Minibinder design against a Vibrio GGDEF domain-containing protein

Target, a GGDEF domain-containing protein from Vibrio: MEVGAKRDVSSVVQSICKIVDEYKAYNDFHGHLEGDEALRIISRLLKQTFTTKNDYLFRYGGDEFMAICFGQSSGDIENKVVTLRKMLNEVKLANPKALYAEQLTLSIGGVNVDLASDNVDRNFKMICDIADKQLYQIKENGRNNYNLVDCRLLKVELV

Starting minibinder: MSRRPGMTEEEVFANARHLMTVIAAEVQLRRSRGHPRRRRKARRYIRSLLRKAEERGYTEEAARLRRALAQ

Here is the predicted structure of the unmutated complex.
């Protein structure tokens, strides 16, 4: 059976957590004002990538971003993530004090949720924790990558 | 509601949670087509969410919920 080719995506929501890798090192080298400008640049790139009316962007924690997307396939979301990473790489925000990369990068964790089979109202924190777990695994494995998982395939109890 | 400079982390999560709840209610309504009792229950739930959105000043979500009820 062809996965995702004929799936009804109207009920699918992706929670995507993004963190700016080694942002403290960036601030330590460039200063606070340049760090703020880098976050404004990243915010602009996010807006240029997550453009549909069903894409919602949030910023929190100074160097953390969240996107909630619905009505889109997992492939559509992955394409957006790949495009975002390419755009950031092309800006070349130098990060000379960083340990893992010569430029600012993003680590991105995400989760697909089928709202028809899940009680999102009751389980929002758990959905975010799953996305954070993917993000944490990326950070532990060298940063500057992404992992998007399907909650239904993980058989997580969301009750 | 997607971009609000100066929001606390708690406010961001509350807004995100509310958004996902609204979307879930709309999905439940769409899937209730042809089921009058389920549709009545789904519409009742959306009206309760609309009331909360209006009380909290969530103008965009309120407009979205009103459009859902108009279907």
């Amino acid at each position: 059976m062809e996965v995702g080719a004929k799936r009804d995506v109207s009920s699918v929501v992706q929670s995507i957590c993004k963190i700016v890798d080694e942002y403290k090192a960036y601030n330590d080298f460039h200063g606070h004002l340049e760090g703020d400008e880098a976050l404004r640049i990243i915010s602009r790139l996010l807006k240029q990538t997550f453009t549909t009316k069903n894409d919602y962007l949030f910023r929190y924690g100074g160097d953390e971003f969240m996107a909630i997307c619905f009505g889109q396939s997992s492939g559509d979301i992955e394409n957006k993530v790949v495009t975002l990473r390419k755009m950031l790489n092309e800006v070349k925000l130098a990060n000379p004090k960083a340990l893992y990369a010569e430029q600012l990068t993003l680590s991105i964790g995400g989760v697909n949720v089928d709202l028809a089979s899940d009680n999102v109202d009751r389980n929002f924190k758990m959905i975010c924790d799953i996305a954070d777990k993917q993000l944490y695994q990326i950070k532990e494995n060298g940063r500057n990558n992404y992992n998007l998982v399907d909650c239904r395939l993980l058989k997580v109890e969301l009750v | 509601m997607s971009r609000r400079p100066g929001m606390t982390e708690e406010e961001v999560f509350a807004n995100a949670r509310h958004l996902m709840t609204v979307i879930a209610a709309e999905v439940q309504l769409r899937r209730s087509r042809g089921h009058p009792r389920r549709r009545r229950k789904a519409r009742r739930y959306i009206r309760s969410l609309l009331r909360k959105a209006e009380e909290r000043g969530y103008t965009e979500e309120a407009a979205r919920l009103r459009r859902a009820l108009a279907q």

All structures and outcomes here are computed predictions, and none has been tested by experiment.

1. The A16L replacement is predicted to compromise affinity for the target. In the starting design, which is the incumbent, Ala16 lies in the binder's first helix and rests against the target's Phe58 and Phe124. With leucine there, the binder cannot be placed reliably. The space beside these aromatic rings is probably too tight for a larger side chain, even a hydrophobic one.

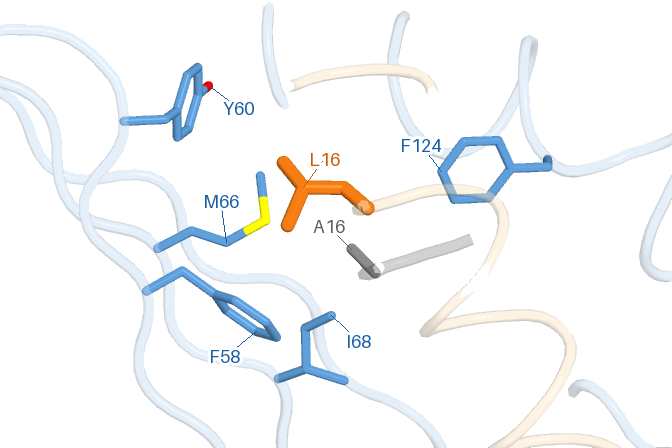
A16L, with the old side chain in gray, the new one in orange and target residues, including Phe58 and Phe124, in blue. These views use one predicted model apiece and draw its polar contacts as dashes; a bond that most other predictions lack is treated as absent in the text.

2. For predicted binding to the target, V12L is detrimental. Val12, a helical turn before Ala16, touches Phe58 on a target strand and Tyr60 in the loop that follows. The leucine variant has no dependable docked structure. Leucine is just as nonpolar but reaches farther and branches differently, which suggests that shape matters here.

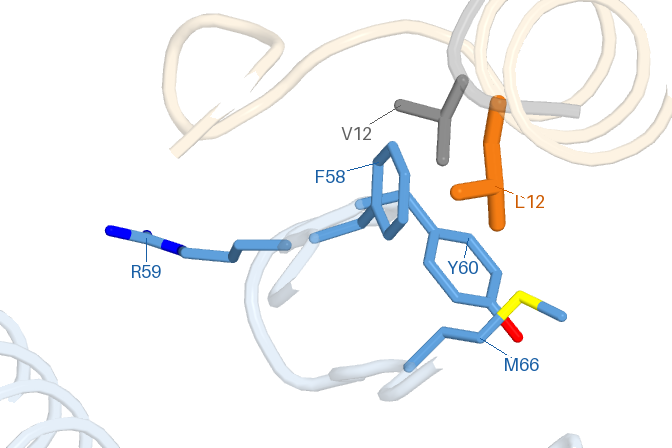
V12L beside target residues Phe58, Arg59, Tyr60 and Met66.

3. According to the prediction, the Y45N variant binds the target about as well as the incumbent. Tyr45, in the binder's second helix, only grazes the target's Asp121, and asparagine makes no lasting contact. The ring appears to contribute little, and the starting design stays in place.

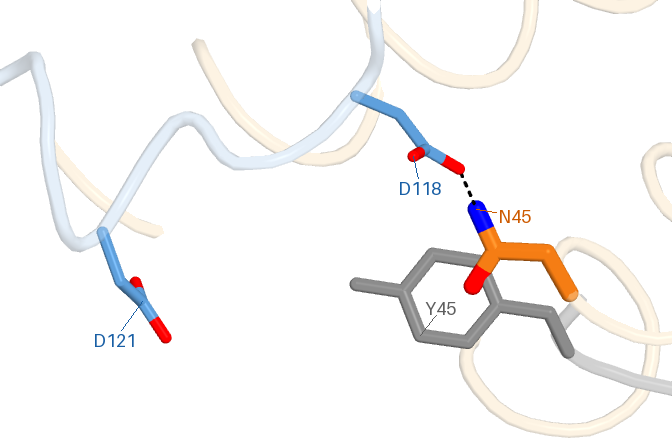
Y45N near target residues Asp118 and Asp121.

4. The V12A variant is expected to bind the target less tightly than the incumbent. Alanine removes the methyl groups that Val12 offers to the target's Phe58 and Tyr60, and the modelled complex becomes uncertain. Since both a larger and a smaller side chain do worse, valine seems well matched to the available space.

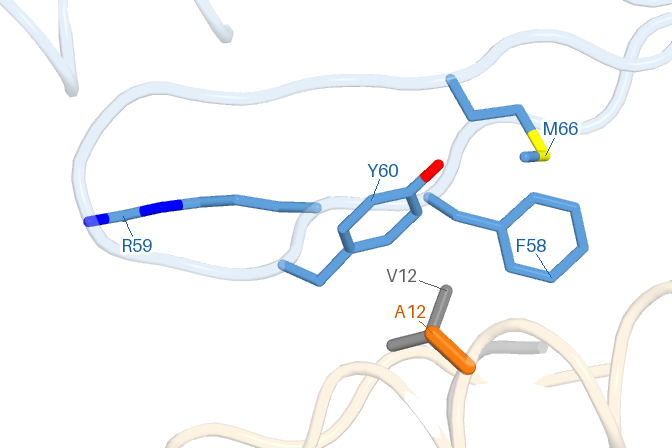
V12A with target residues Phe58, Arg59, Tyr60 and Met66.

5. The A24E replacement lowers predicted affinity for the target. Ala24, farther along the first helix, sits against the target's Val120, and no trustworthy binding mode emerges with glutamate. A carboxylate is costly to bury against a nonpolar side chain, so charge, added bulk or both may be responsible.

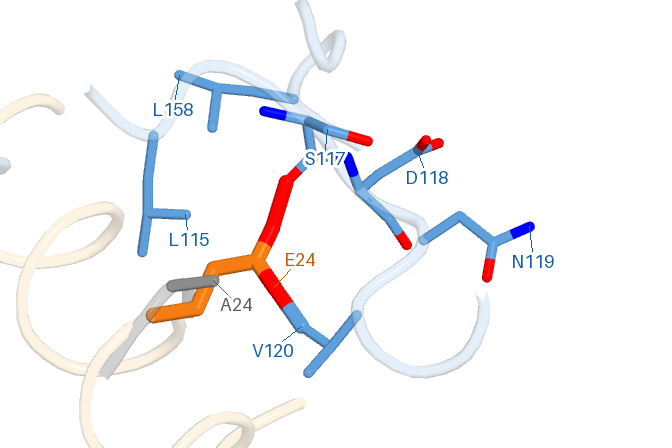
A24E among target residues including Leu115, Asp118 and Val120.

6. For modelled binding to the target, L19Y is unfavorable. Leu19, in the first helix, lies on a hydrophobic patch formed by the target's strand residues Tyr56, Phe58 and Ile68. The tyrosine variant finds no well-defined position on the target. Its long, rigid ring may keep the helix from settling onto the sheet.

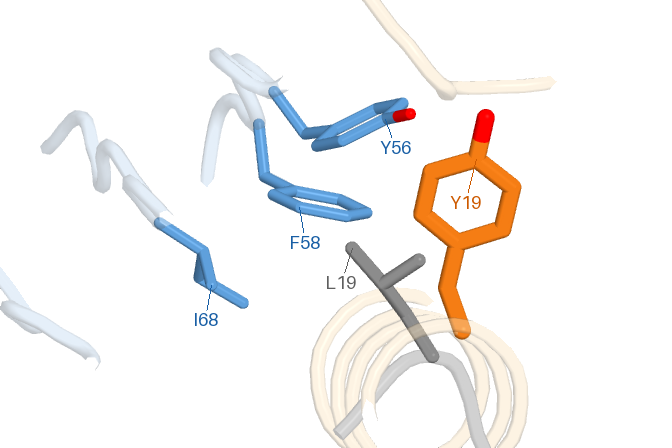
L19Y facing the target's Tyr56, Phe58 and Ile68.

7. According to the prediction, the A16W variant binds the target worse than the incumbent. Tryptophan might in principle stack with the target's Phe58 and Phe124, which Ala16 touches, but the binder's placement is again unreliable. Together with A16L, this points to a close approach that leaves room for little more than a methyl group.

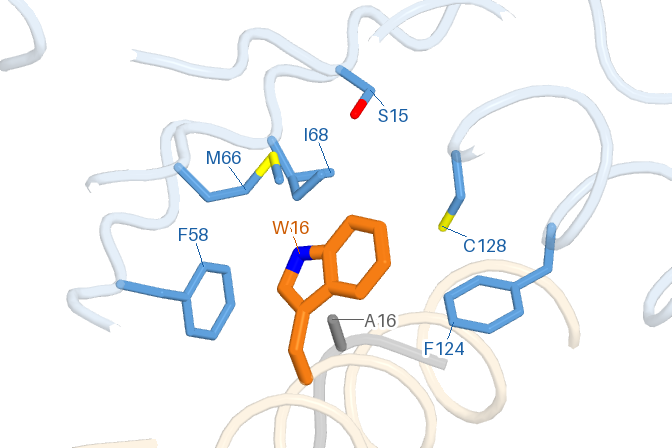
A16W with target residues including Phe58, Met66, Ile68 and Phe124.

8. The R64Q variant should, by prediction, bind the target less tightly than the incumbent. Arg64 reaches from the binder's third helix to hydrogen bond with the target's Tyr56, and with glutamine the docking is in doubt. Glutamine can also donate hydrogen bonds, but it is shorter and uncharged, so arginine's reach or charge may be needed.

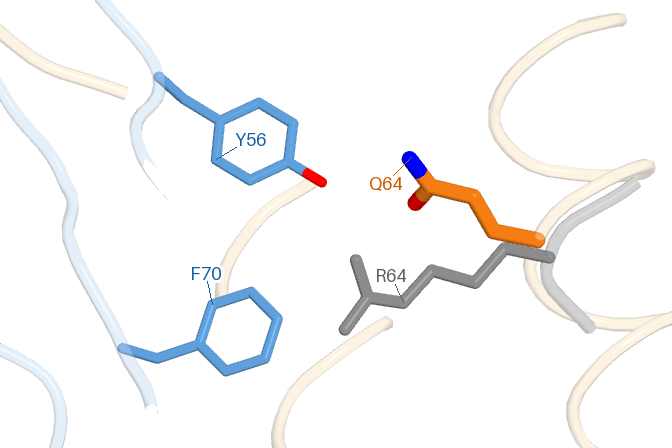
R64Q, laid onto the earlier design's pose, with the target's Tyr56 and Phe70.

9. The L19V replacement boosts predicted affinity for the target. Valine keeps leucine's contacts with the target's Tyr56 and Phe58 but gives up Ile68. Elsewhere, the binder's Glu9 and Arg30 gain hydrogen bonds to the backbone of the target's Gly61 and Ser10, respectively. Glu9 also escapes the like charge of the target's Glu64, while the binder's Arg17 loses its salt bridge to the target's Asp121. A shorter side chain plausibly lets the whole helix seat better, consistent with the result for tyrosine. This variant becomes the incumbent.

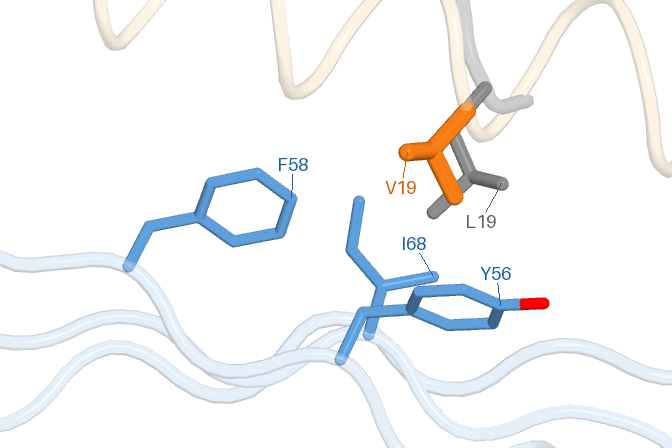
L19V against the target's Tyr56, Phe58 and Ile68.

10. For predicted binding to the target, E9A/I23V is detrimental. Both positions are in the first helix. Ala9 loses glutamate's hydrogen bond to the target's Gly61 and merely brushes Tyr60, while Val23 still meets the target's Phe70 and Leu115, as isoleucine does. The binder's Arg30 loses its hydrogen bond and its Val27 leaves the target's Phe70. The Arg17 salt bridge returns, evidently without making up the difference. Neither replacement can be blamed alone.

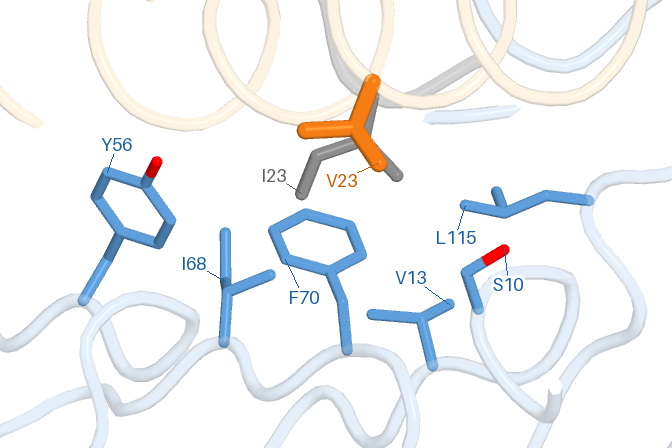
I23V with target residues including Val13, Phe70 and Leu115.

11. According to the prediction, the F13L variant binds the target much as the incumbent does. Phe13, in the first helix, contacts Phe124 and Cys128 on a target helix, whereas leucine contacts the target's Tyr60. The binder's Met20 picks up the target's Ile127, but Ile23 loses Leu115 and Glu9 again nears the target's Glu64. These shifts seem to balance, and the incumbent is kept.

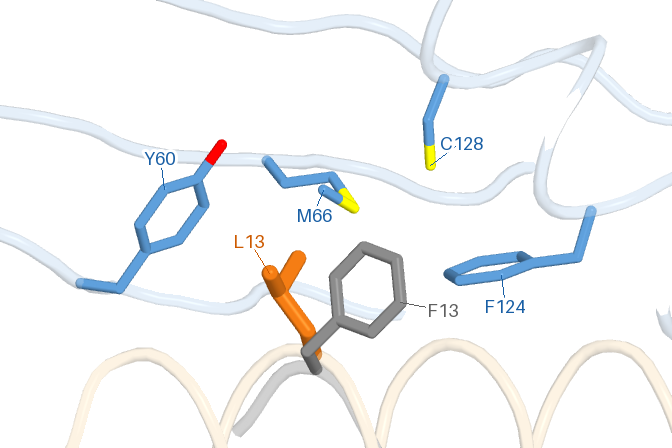
F13L among the target's Tyr60, Met66, Phe124 and Cys128.

12. The M1V/F13M variant is expected to bind the target about as well as the incumbent. Met1, in the binder's N-terminal loop, lies against the target's Leu57, while valine only skims Leu57 and Phe58. Met13 keeps the target's Phe124 and trades Cys128 for Met66. Along with F13L, this suggests that position 13 accepts several sizeable nonpolar side chains. Neither replacement is carried forward.

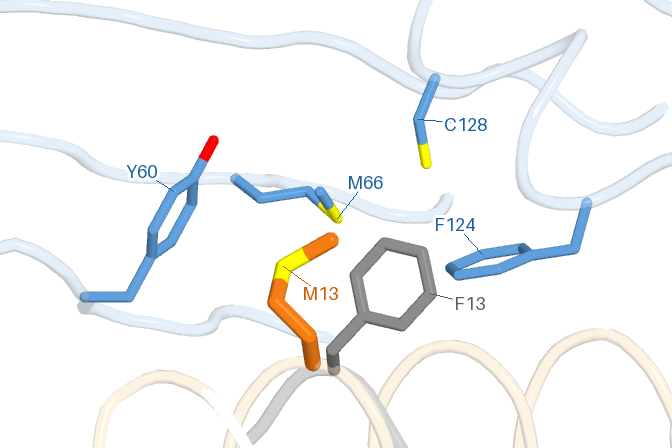
F13M with the target's Tyr60, Met66, Phe124 and Cys128.

13. The R31S/R64L replacements severely compromise predicted affinity for the target. Arg31, late in the first helix, hydrogen bonds to the target's Ser11 and touches Ala116, and Arg64 hydrogen bonds to the target's Tyr56. Without them, no credible complex is obtained. Serine is probably too short to stand in, and leucine has no polar group. R64Q already implicates position 64, but the share due to R31S is unknown.

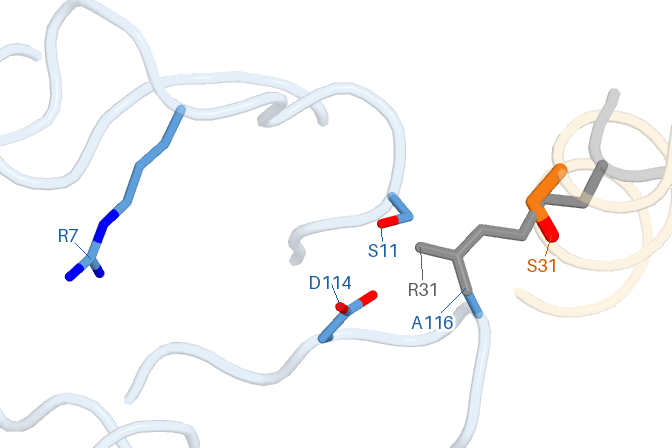
R31S near target residues Arg7, Ser11, Asp114 and Ala116.

14. For modelled binding to the target, R30S is about neutral. Serine drops the hydrogen bond from Arg30, in the first helix, to the backbone of the target's Ser10. Meanwhile the binder's Met1 and Ser2 gain contacts with the target's Ser43 and Phe58, respectively. The bond is either minor or offset by these gains, and Arg30 is retained.

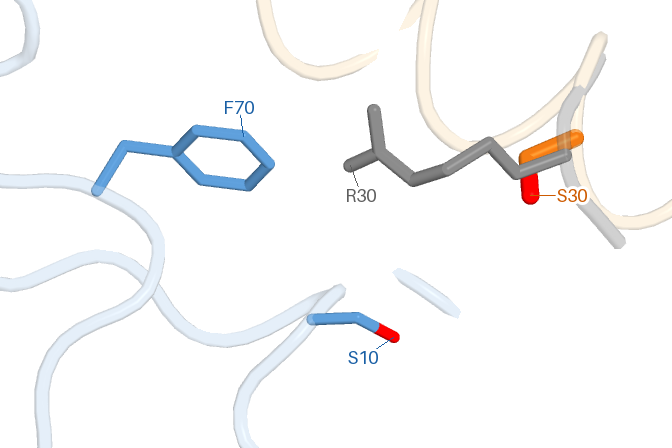
R30S beside the target's Ser10 and Phe70.

15. According to the prediction, the N15H/M20F variant binds the target better than the incumbent. Both replacements are in the first helix. His15 touches the target's Phe58, as asparagine does. Phe20 keeps methionine's contacts with the target's Val13, Leu115, Val120 and Phe124, and exchanges Ile68 for Ile127. Nearby, the target's Leu115 now meets the binder's Val27 instead of Ile23. A broad, rigid ring may fill this hydrophobic pocket better than flexible methionine, although the two replacements are not tested separately. Both enter the incumbent.

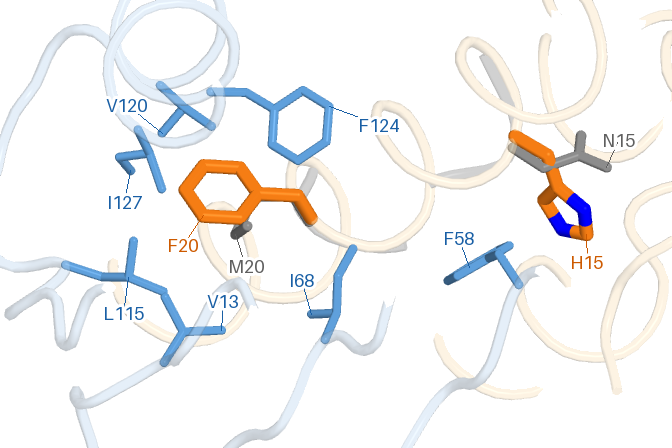
M20F and N15H with target residues including Val13, Phe58, Leu115, Phe124 and Ile127.

16. The I23L variant is predicted to bind the target more tightly than the incumbent. Leucine rests on the target's Phe70 just as isoleucine does, and the binder's Val27 gains the target's Ala116. So small a change in contacts explains little. Leucine's stronger helix preference or different branching may help, and it is carried forward.

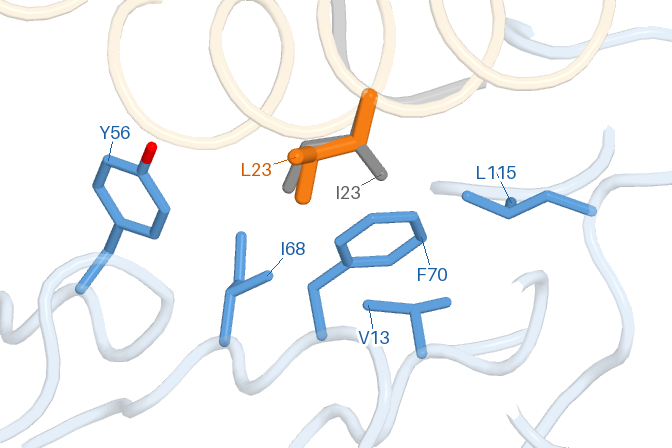
I23L with target residues including Val13, Ile68, Phe70 and Leu115.

17. The R17D/H18F replacements raise predicted affinity for the target. In the first helix, Asp17 touches the target's Phe124 as arginine does, and neither histidine nor phenylalanine at position 18 makes a persistent target contact. The contacts do not account for the gain, nor can it be assigned to either replacement. The pair joins the incumbent.

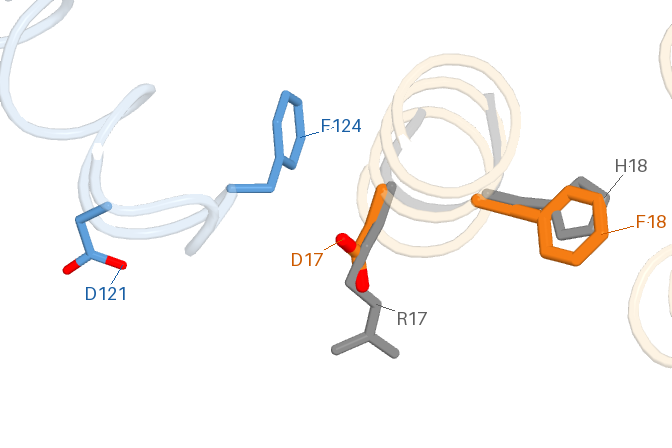
R17D and H18F near the target's Asp121 and Phe124.

18. For predicted binding to the target, M1Y/V19A is detrimental. In the incumbent, Met1 spreads across the target's Ser43, Leu57, Phe58, Arg59 and Phe65, but tyrosine keeps only Leu57. Val19 covers the target's Tyr56, Phe58 and Ile68, whereas alanine reaches only Tyr56. The binder's Arg64 also loses its hydrogen bond to that tyrosine. Thinner packing at either position could explain the result, and the incumbent stands.

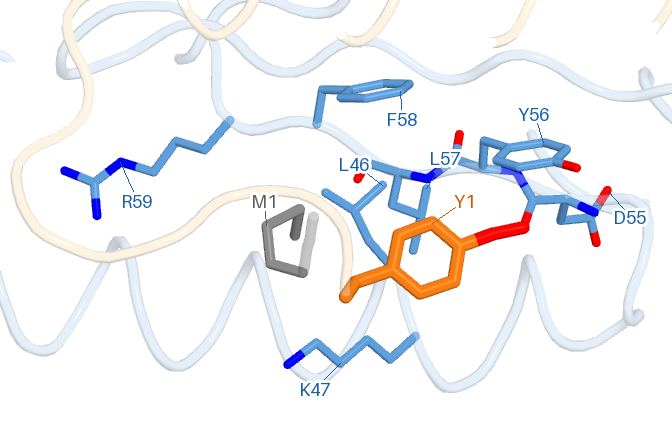
M1Y with target residues including Leu46, Leu57, Phe58 and Arg59.

The best design overall comes from variant 17 and carries N15H/R17D/H18F/L19V/M20F/I23L. It is predicted to bind far better than the starting design, and its interface is modelled with confidence.

Final minibinder: MSRRPGMTEEEVFAHADFVFTVLAAEVQLRRSRGHPRRRRKARRYIRSLLRKAEERGYTEEAARLRRALAQ

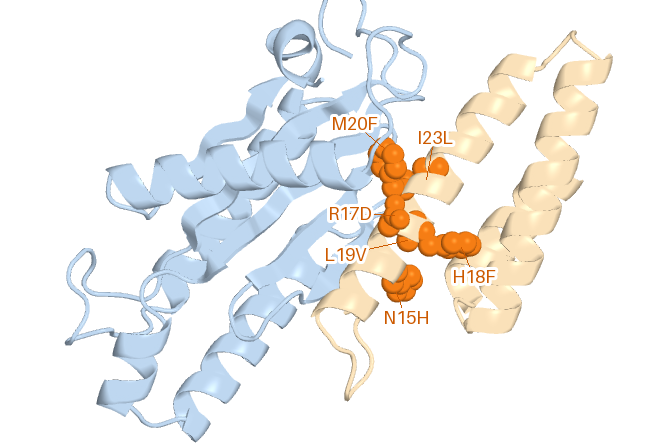
The whole final complex, with the target in pale blue, the binder in pale orange and side chains that differ from the start as orange spheres.

The predictions favor a helix laid closely over the target's hydrophobic surface, with each side chain sized to its site. Around the target's Phe58, they favor valine at binder position 12, alanine at 16 and valine at 19. Leucine at 23 suits the target's Phe70, and alanine is preferred to glutamate at 24. Larger nonpolar groups belong at 20, where phenylalanine, adopted with His15, lies among the target's Val13, Leu115, Phe124 and Ile127, and at 13, where phenylalanine, leucine and methionine all appear acceptable. Asp17 and Phe18 are favored as a pair, for reasons that remain unclear.

Among the polar contacts, Arg64 bonding to the target's Tyr56 has the clearest support. Glu9 and Arg31 are prudent to keep, though each is replaced only alongside another residue. Tyr45 and Arg30 look dispensable, as does the salt bridge to the target's Asp121. The predictions argue against added bulk at 12, 16 or 19, trimming 12 to alanine (and possibly 19), glutamate at 24, and giving up Arg64.